# Designing a minibinder against Immunity protein 50

The target is Immunity protein 50 from Bacillaceae, or possibly one domain of it.

Target sequence: MWYENLEENYFLKSLYNEIPKLENIRIEGIYIKEEGRKVTLHFDMPFYAEKPPKKWANLGYNSIALEVDIFDIHSLEMKTLSDTYRGNIEINKDDQGLIEINITGEVTAKIKADAGLIQSINGYINGALEKE

Starting binder sequence: GRERRERLERDKEIIARFARALASGRPFTREQLEQMKAQAQEILMAVQSDGDVDESFRDAIGRVLVSLAKRLRAQ

All structures and outcomes here are computed predictions, untested by experiment.

## 1. S49M

The binder's Ser49 sits in a loop and rests against the target's Phe11. What does S49M do to binding? It leaves predicted binding about where it was.

Methionine keeps the contact and also reaches the target's Pro53 and Trp56. A flexible, nonpolar side chain suits these neighbours, but the wider contact brings no clear gain, so the starting design remains the current lead.

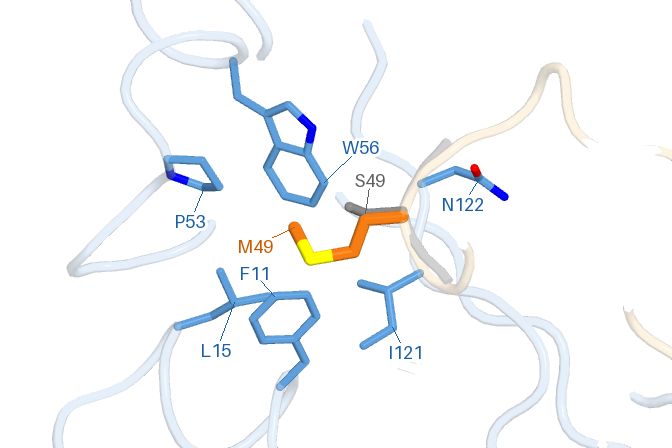
S49M, with the old side chain in gray, the new one in orange, and target residues including Phe11, Pro53 and Trp56 in blue. In every panel, a dashed line is a polar contact in that particular model; the text goes by what most predictions agree on, which may be fewer bonds.

## 2. E55W

Glu55, in the binder's third helix, lies near another negative charge, the target's Glu67. Does E55W make this a weaker binder? No, modelled binding is essentially unchanged.

Tryptophan removes the like-charge pairing but only grazes the target's Lys33, so its large ring seems to find little to hold. Glu55 stays.

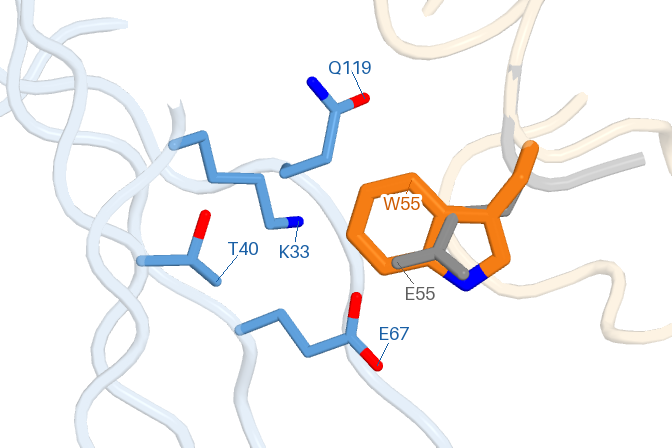
E55W beside the target's Lys33, Thr40, Glu67 and Gln119.

## 3. D59N

Asp59, in the binder's third helix, forms a salt bridge with the target's Lys38 but also sits near its Asp69. Does D59N weaken binding? No, binding looks unaffected in the prediction.

Asparagine hydrogen-bonds to the target's Glu34 and Lys38. Elsewhere, the binder's Arg63 and Arg73 come near like charges, the target's Arg37 and Lys93 respectively. Giving up both attraction and repulsion at position 59 may be an even trade, and the substitution is not kept.

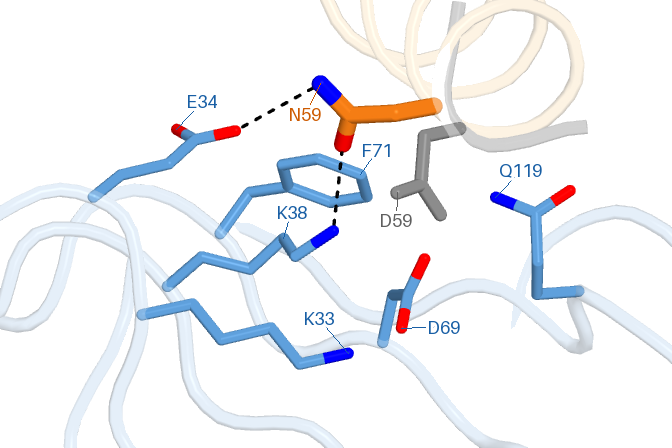
D59N among target residues including Glu34, Lys38 and Asp69.

## 4. Q48T

The binder's loop residue Gln48 hydrogen-bonds to the target's backbone at Glu8 and Ile118, lies against its Ser120 and Ile121, and pairs backbone to backbone with Ile121. True or false: with Q48T, the design no longer binds as well as the current lead? False; it is predicted to bind about as well.

The shorter threonine makes only a glancing contact with the target's Gln119. The contacts do not explain why losing so much costs so little. The current lead retains Gln48.

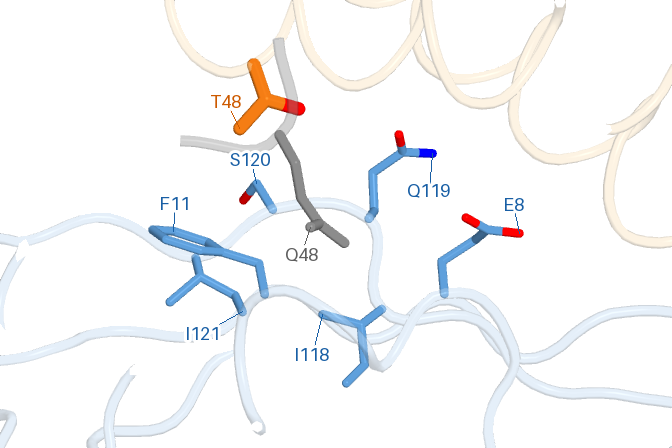
Q48T with target residues including Glu8, Ile118, Gln119 and Ile121.

## 5. L65W

Leu65, in the binder's third helix, leans on the target's Glu8 and Leu117. Tighter or looser binding after L65W? Neither, really, according to the prediction.

Tryptophan meets the target's Glu7 and Leu117. The binder's Leu44 gains contact with that leucine while its Val66 loses it, so the extra bulk appears simply to redistribute the packing. Leu65 stays.

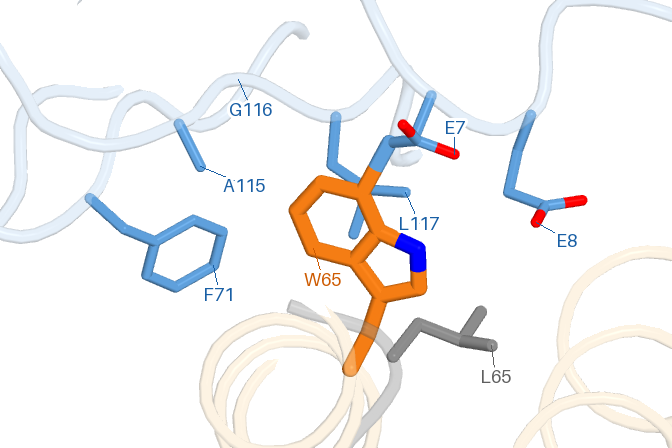
L65W near the target's Glu7, Glu8, Phe71 and Leu117.

## 6. R58H

Arg58, in the binder's third helix, lies along the target's Gln119 and Ser120. How does R58H affect binding? Computed binding stays much the same.

Histidine touches the same residues and makes backbone-mediated hydrogen bonds with the target's Gln119. Covering this patch of strand may matter more than having arginine's charge. The substitution is not carried forward.

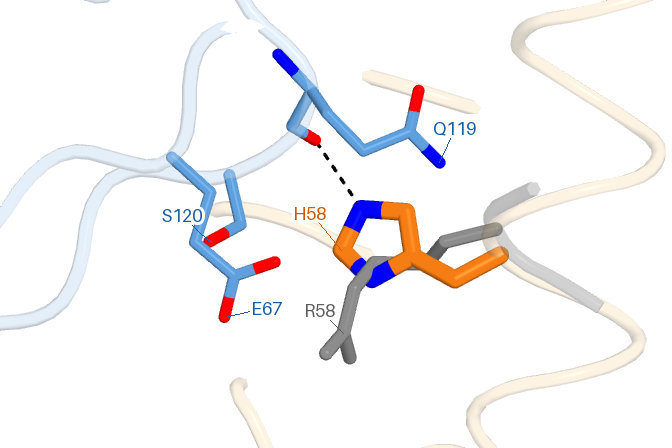
R58H beside the target's Glu67, Gln119 and Ser120.

## 7. D59Q

The binder's Asp59 still pairs with the target's Lys38, close to its Asp69. Does D59Q make the design a weaker binder? No, its predicted binding hardly moves.

Glutamine only brushes the target's Lys33, Lys38, Asp69 and Gln119. As with asparagine, relief from repulsion may offset the lost salt bridge. Asp59 remains.

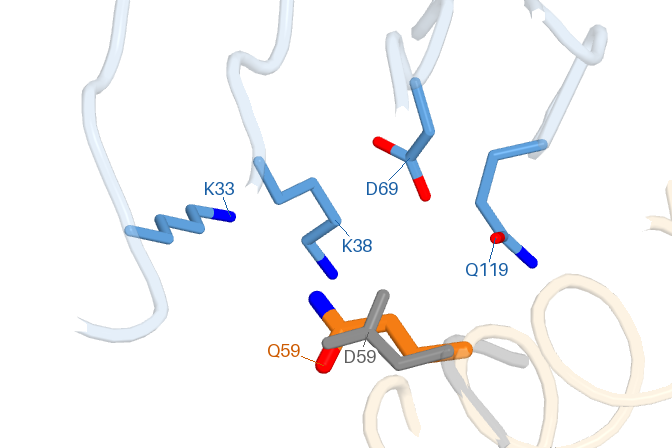
D59Q with the target's Lys33, Lys38, Asp69 and Gln119.

## 8. R73Y

Arg73, near the end of the binder's third helix, just reaches the target's Asp114. Does R73Y weaken binding? No, the prediction shows no real effect.

Tyrosine finds no lasting contact, which suggests that this position is too peripheral for either side chain to contribute much. The current lead stands.

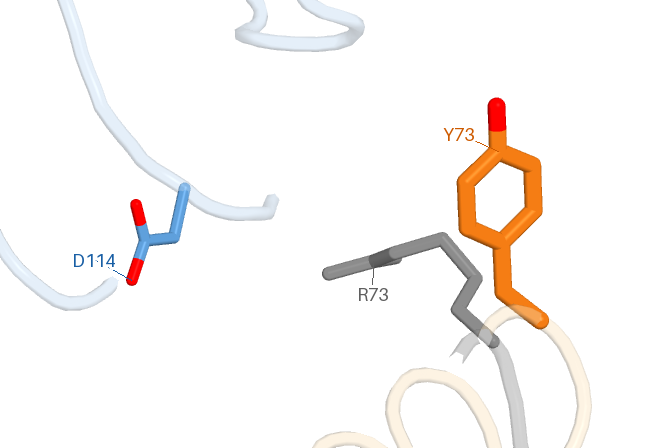
R73Y and the target's Asp114.

## 9. G51P

Gly51, in the loop before the binder's third helix, lightly touches the target's Asn122. True or false: with G51P, the design binds less well than the current lead? False; it is predicted to bind better, and becomes the current lead.

Proline makes the same faint contact, so contacts do not explain the gain. Glycine is very flexible, whereas proline restricts the backbone, and it may steady the loop in a shape that fits the target.

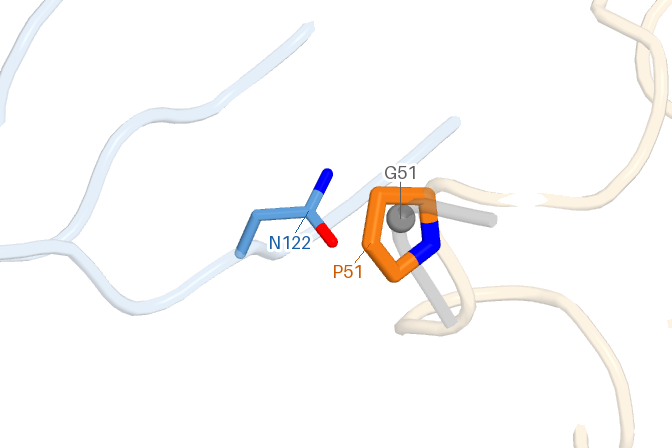
G51P next to the target's Asn122.

## 10. E13A

Glu13, in the binder's first helix, has no consistent contact with the target. Is binding tighter or looser after E13A? Neither, as modelled.

Alanine makes no regular contact either, so the lost charge probably lies too far from the interface to matter. The substitution is set aside.

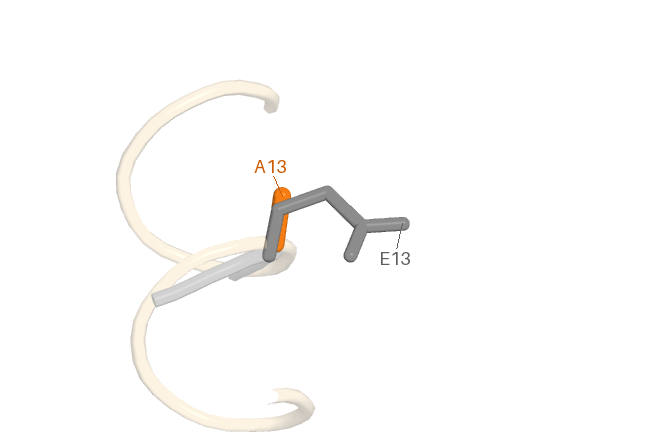
E13A, with no target residue close enough to draw.

## 11. A69K

Ala69, in the binder's third helix, only skims the target's Glu7. What does A69K do to binding? It greatly enhances predicted binding, and joins G51P in the current lead.

Lysine lies against the target's Glu7 and forms a salt bridge with it. Its length and positive charge probably engage an acidic group that alanine cannot use. The gain comes even though it approaches the target's positive Lys93, the binder's Arg58 loses a backbone hydrogen bond to the target's Gln119, and the binder's Val66 parts from the target's Leu117.

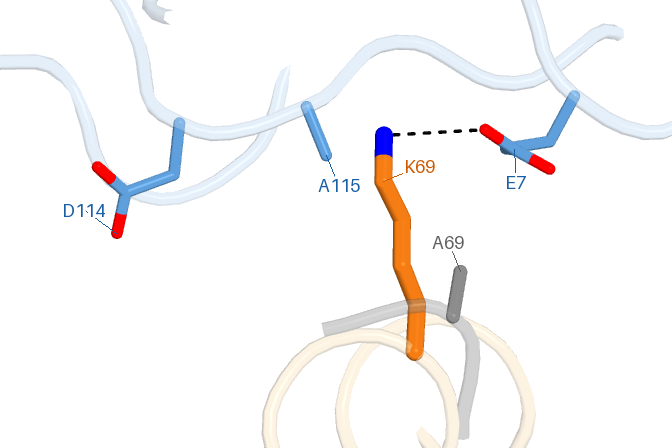
A69K beside the target's Glu7, Asp114 and Ala115.

## 12. A23R

Ala23, in the binder's first helix, makes no sustained contact with the target. Does A23R make this a weaker binder? No, binding is expected to be about the same.

Even the long arginine finds no partner, suggesting that added positive charge needs a suitable neighbour to be useful. Ala23 stays.

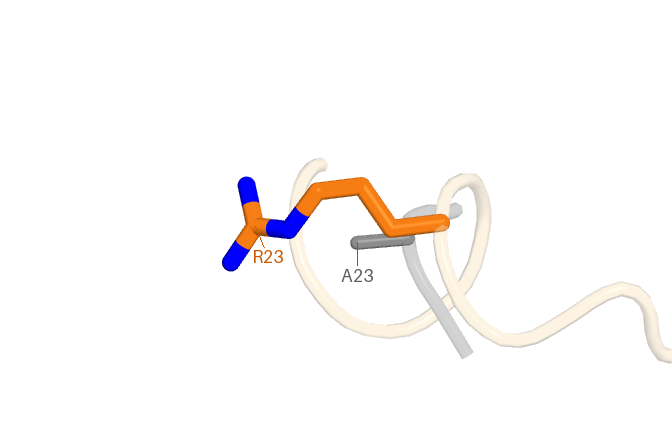
A23R, with no target residue near enough to show.

## 13. Q35A

Gln35 belongs to the binder's second helix and has no stable partner on the target. Does Q35A weaken binding? No, modelled binding looks unaffected.

Alanine is likewise out of contact, so trimming the side chain presumably takes nothing from the interface. The current lead is unchanged.

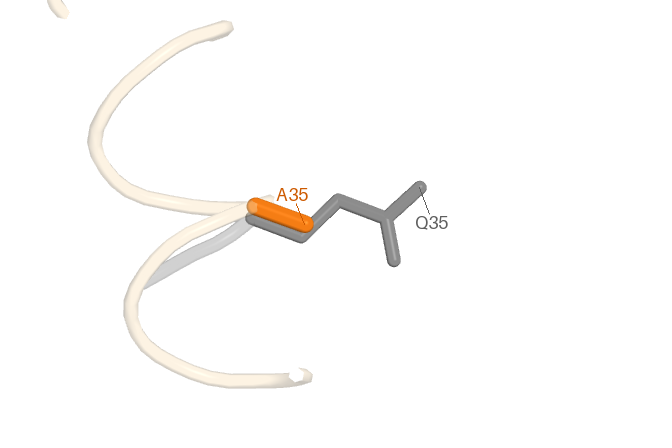
Q35A, with no target residue within drawing distance.

## 14. E55R

In the current lead, the binder's Glu55 forms a salt bridge with the target's Lys33 while remaining near its Glu67. True or false: with E55R, the design no longer binds as well? False; predicted binding improves, and the substitution is carried forward.

Arginine reverses the relationships, bridging to the target's Glu67 and sitting near its like-charged Lys33. The binder's Arg58 regains its backbone hydrogen bond to the target's Gln119 but leaves the neighbouring Ser120, and the binder's Asp59 loses a hydrogen bond to that glutamine. Glu67 may be the better partner here. Removing the acid need not suffice, since tryptophan brings no gain in the starting design.

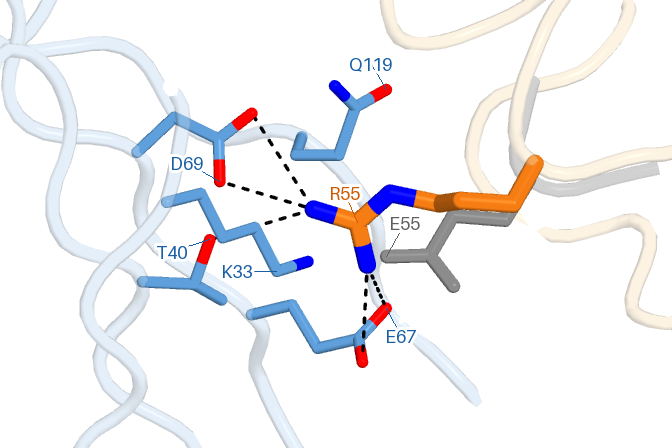
E55R among target residues including Lys33, Glu67 and Gln119.

## 15. R55Q

The binder's new Arg55 pairs with the target's Glu67, close to its Lys33. Tighter or looser binding after R55Q? Neither, really, in the prediction.

Glutamine makes only light contact with the target's Glu67 and Gln119, so the salt bridge does not look essential. A reading that fits glutamate, tryptophan, arginine and glutamine is that this position favors a flexible polar side chain without negative charge, although tryptophan was tried in a different background. Arg55 stays.

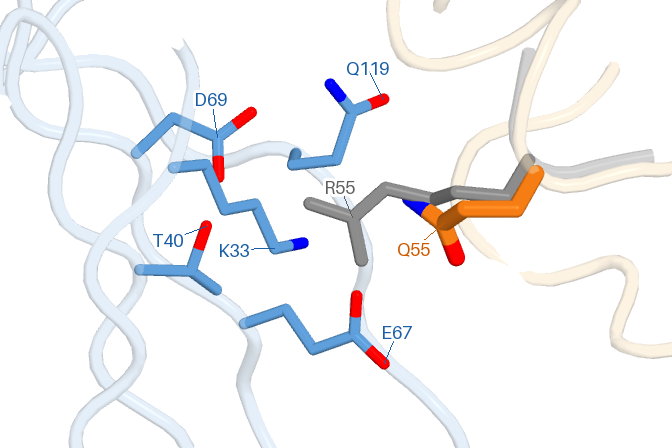
R55Q near target residues including Lys33, Glu67 and Gln119.

## 16. L44H

Leu44, in the binder's second helix, rests on the target's Glu8. What effect does L44H have on binding? It enhances computed binding, and this design becomes the current lead.

Histidine keeps that contact, settles against the target's Gln119, and hydrogen-bonds to both its backbone and its side chain. The binder's Lys69 also gains contact with the target's Ala115. The ring probably suits this polar surface because it offers packing along with hydrogen bonds that leucine's side chain cannot make.

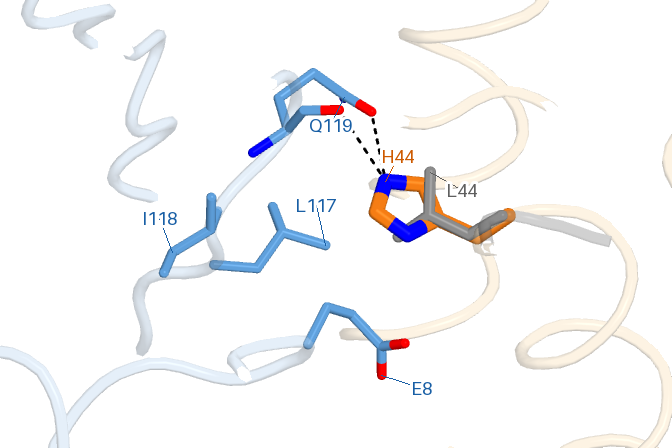
L44H with the target's Glu8, Leu117, Ile118 and Gln119.

## 17. R63F

Arg63, in the binder's third helix, forms salt bridges with the target's Glu34 and Asp72 and lies against its Phe71. Does R63F make this a weaker binder? Yes, it is predicted to be weaker, so Arg63 is retained.

Phenylalanine loses the salt bridges and scarcely meets the target's Phe71. Arginine likely fits better because it can rest on an aromatic ring while its charged tip engages the surrounding acids.

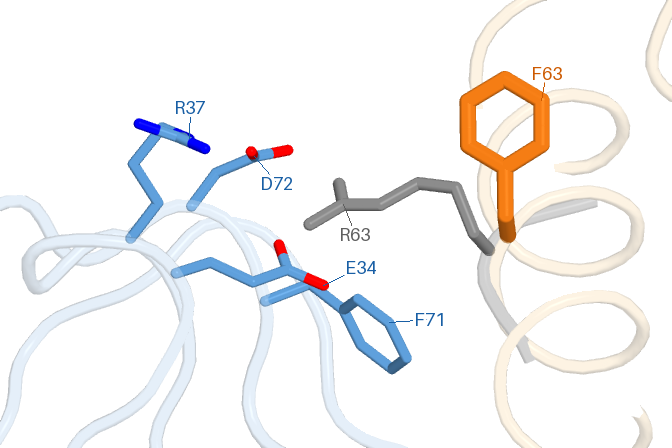
R63F beside the target's Glu34, Arg37, Phe71 and Asp72.

## 18. E42A

Glu42, in the binder's second helix, has no persistent contact with the target. Does E42A weaken binding? No, predicted binding holds about level.

Alanine also stays clear of the target. The binder's Met45 picks up contact with the target's Tyr10, apparently to little effect, and the substitution is not kept.

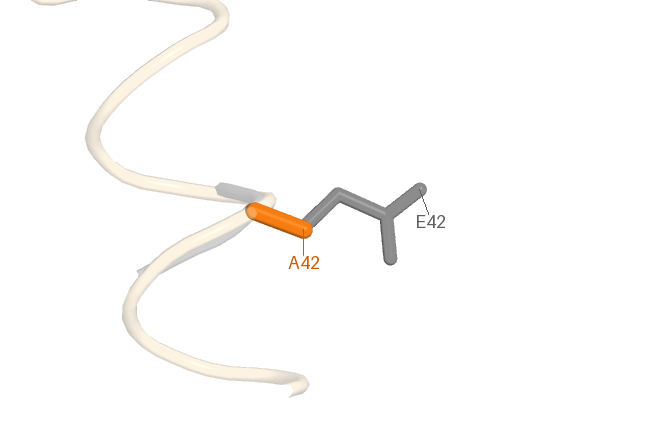
E42A, with no target residue close enough to appear.

## The resulting design and what the target wants

The best design carries L44H/G51P/E55R/A69K. It is predicted to bind far better than the starting design, and its interface is modelled with confidence.

Final binder sequence: GRERRERLERDKEIIARFARALASGRPFTREQLEQMKAQAQEIHMAVQSDPDVDRSFRDAIGRVLVSLKKRLRAQ

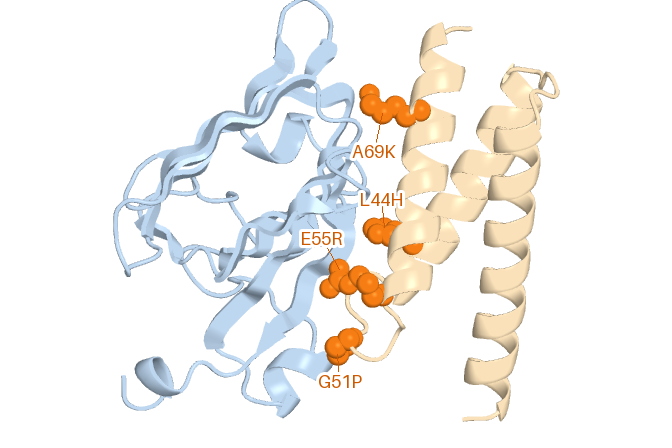
The whole final complex, with the target in pale blue, the binder in pale orange, and side chains that differ from the start as orange spheres.

The predictions favor long, positive side chains where the binder's third helix faces acidic residues. Lys69, opposite the target's Glu7, brings the largest gain, and Arg63 engages the target's Glu34 and Asp72. The binder's Lys70 bridges to the target's Asp72 and Asp114, though no substitution tests its importance. At binder position 55, arginine does better than glutamate, and glutamine does about as well as arginine. Among these polar contacts, the binder's Leu65 and Val66 supply nonpolar cover for the target's Leu117 and Phe71 respectively.

In the binder's second helix and the following loop, the predictions favor histidine at 44, hydrogen-bonding to the target's Gln119, and proline at 51, perhaps for rigidity. The binder's Gln41 and Gln48 hydrogen-bond to the target's Glu8, although position 48 tolerates threonine.

They argue against trading the binder's Arg63 for phenylalanine, despite its aromatic neighbour. They also give little reason to add bulk at binder positions 49 or 65, or to alter positions 13, 23, 35 and 42, which lie outside the interface.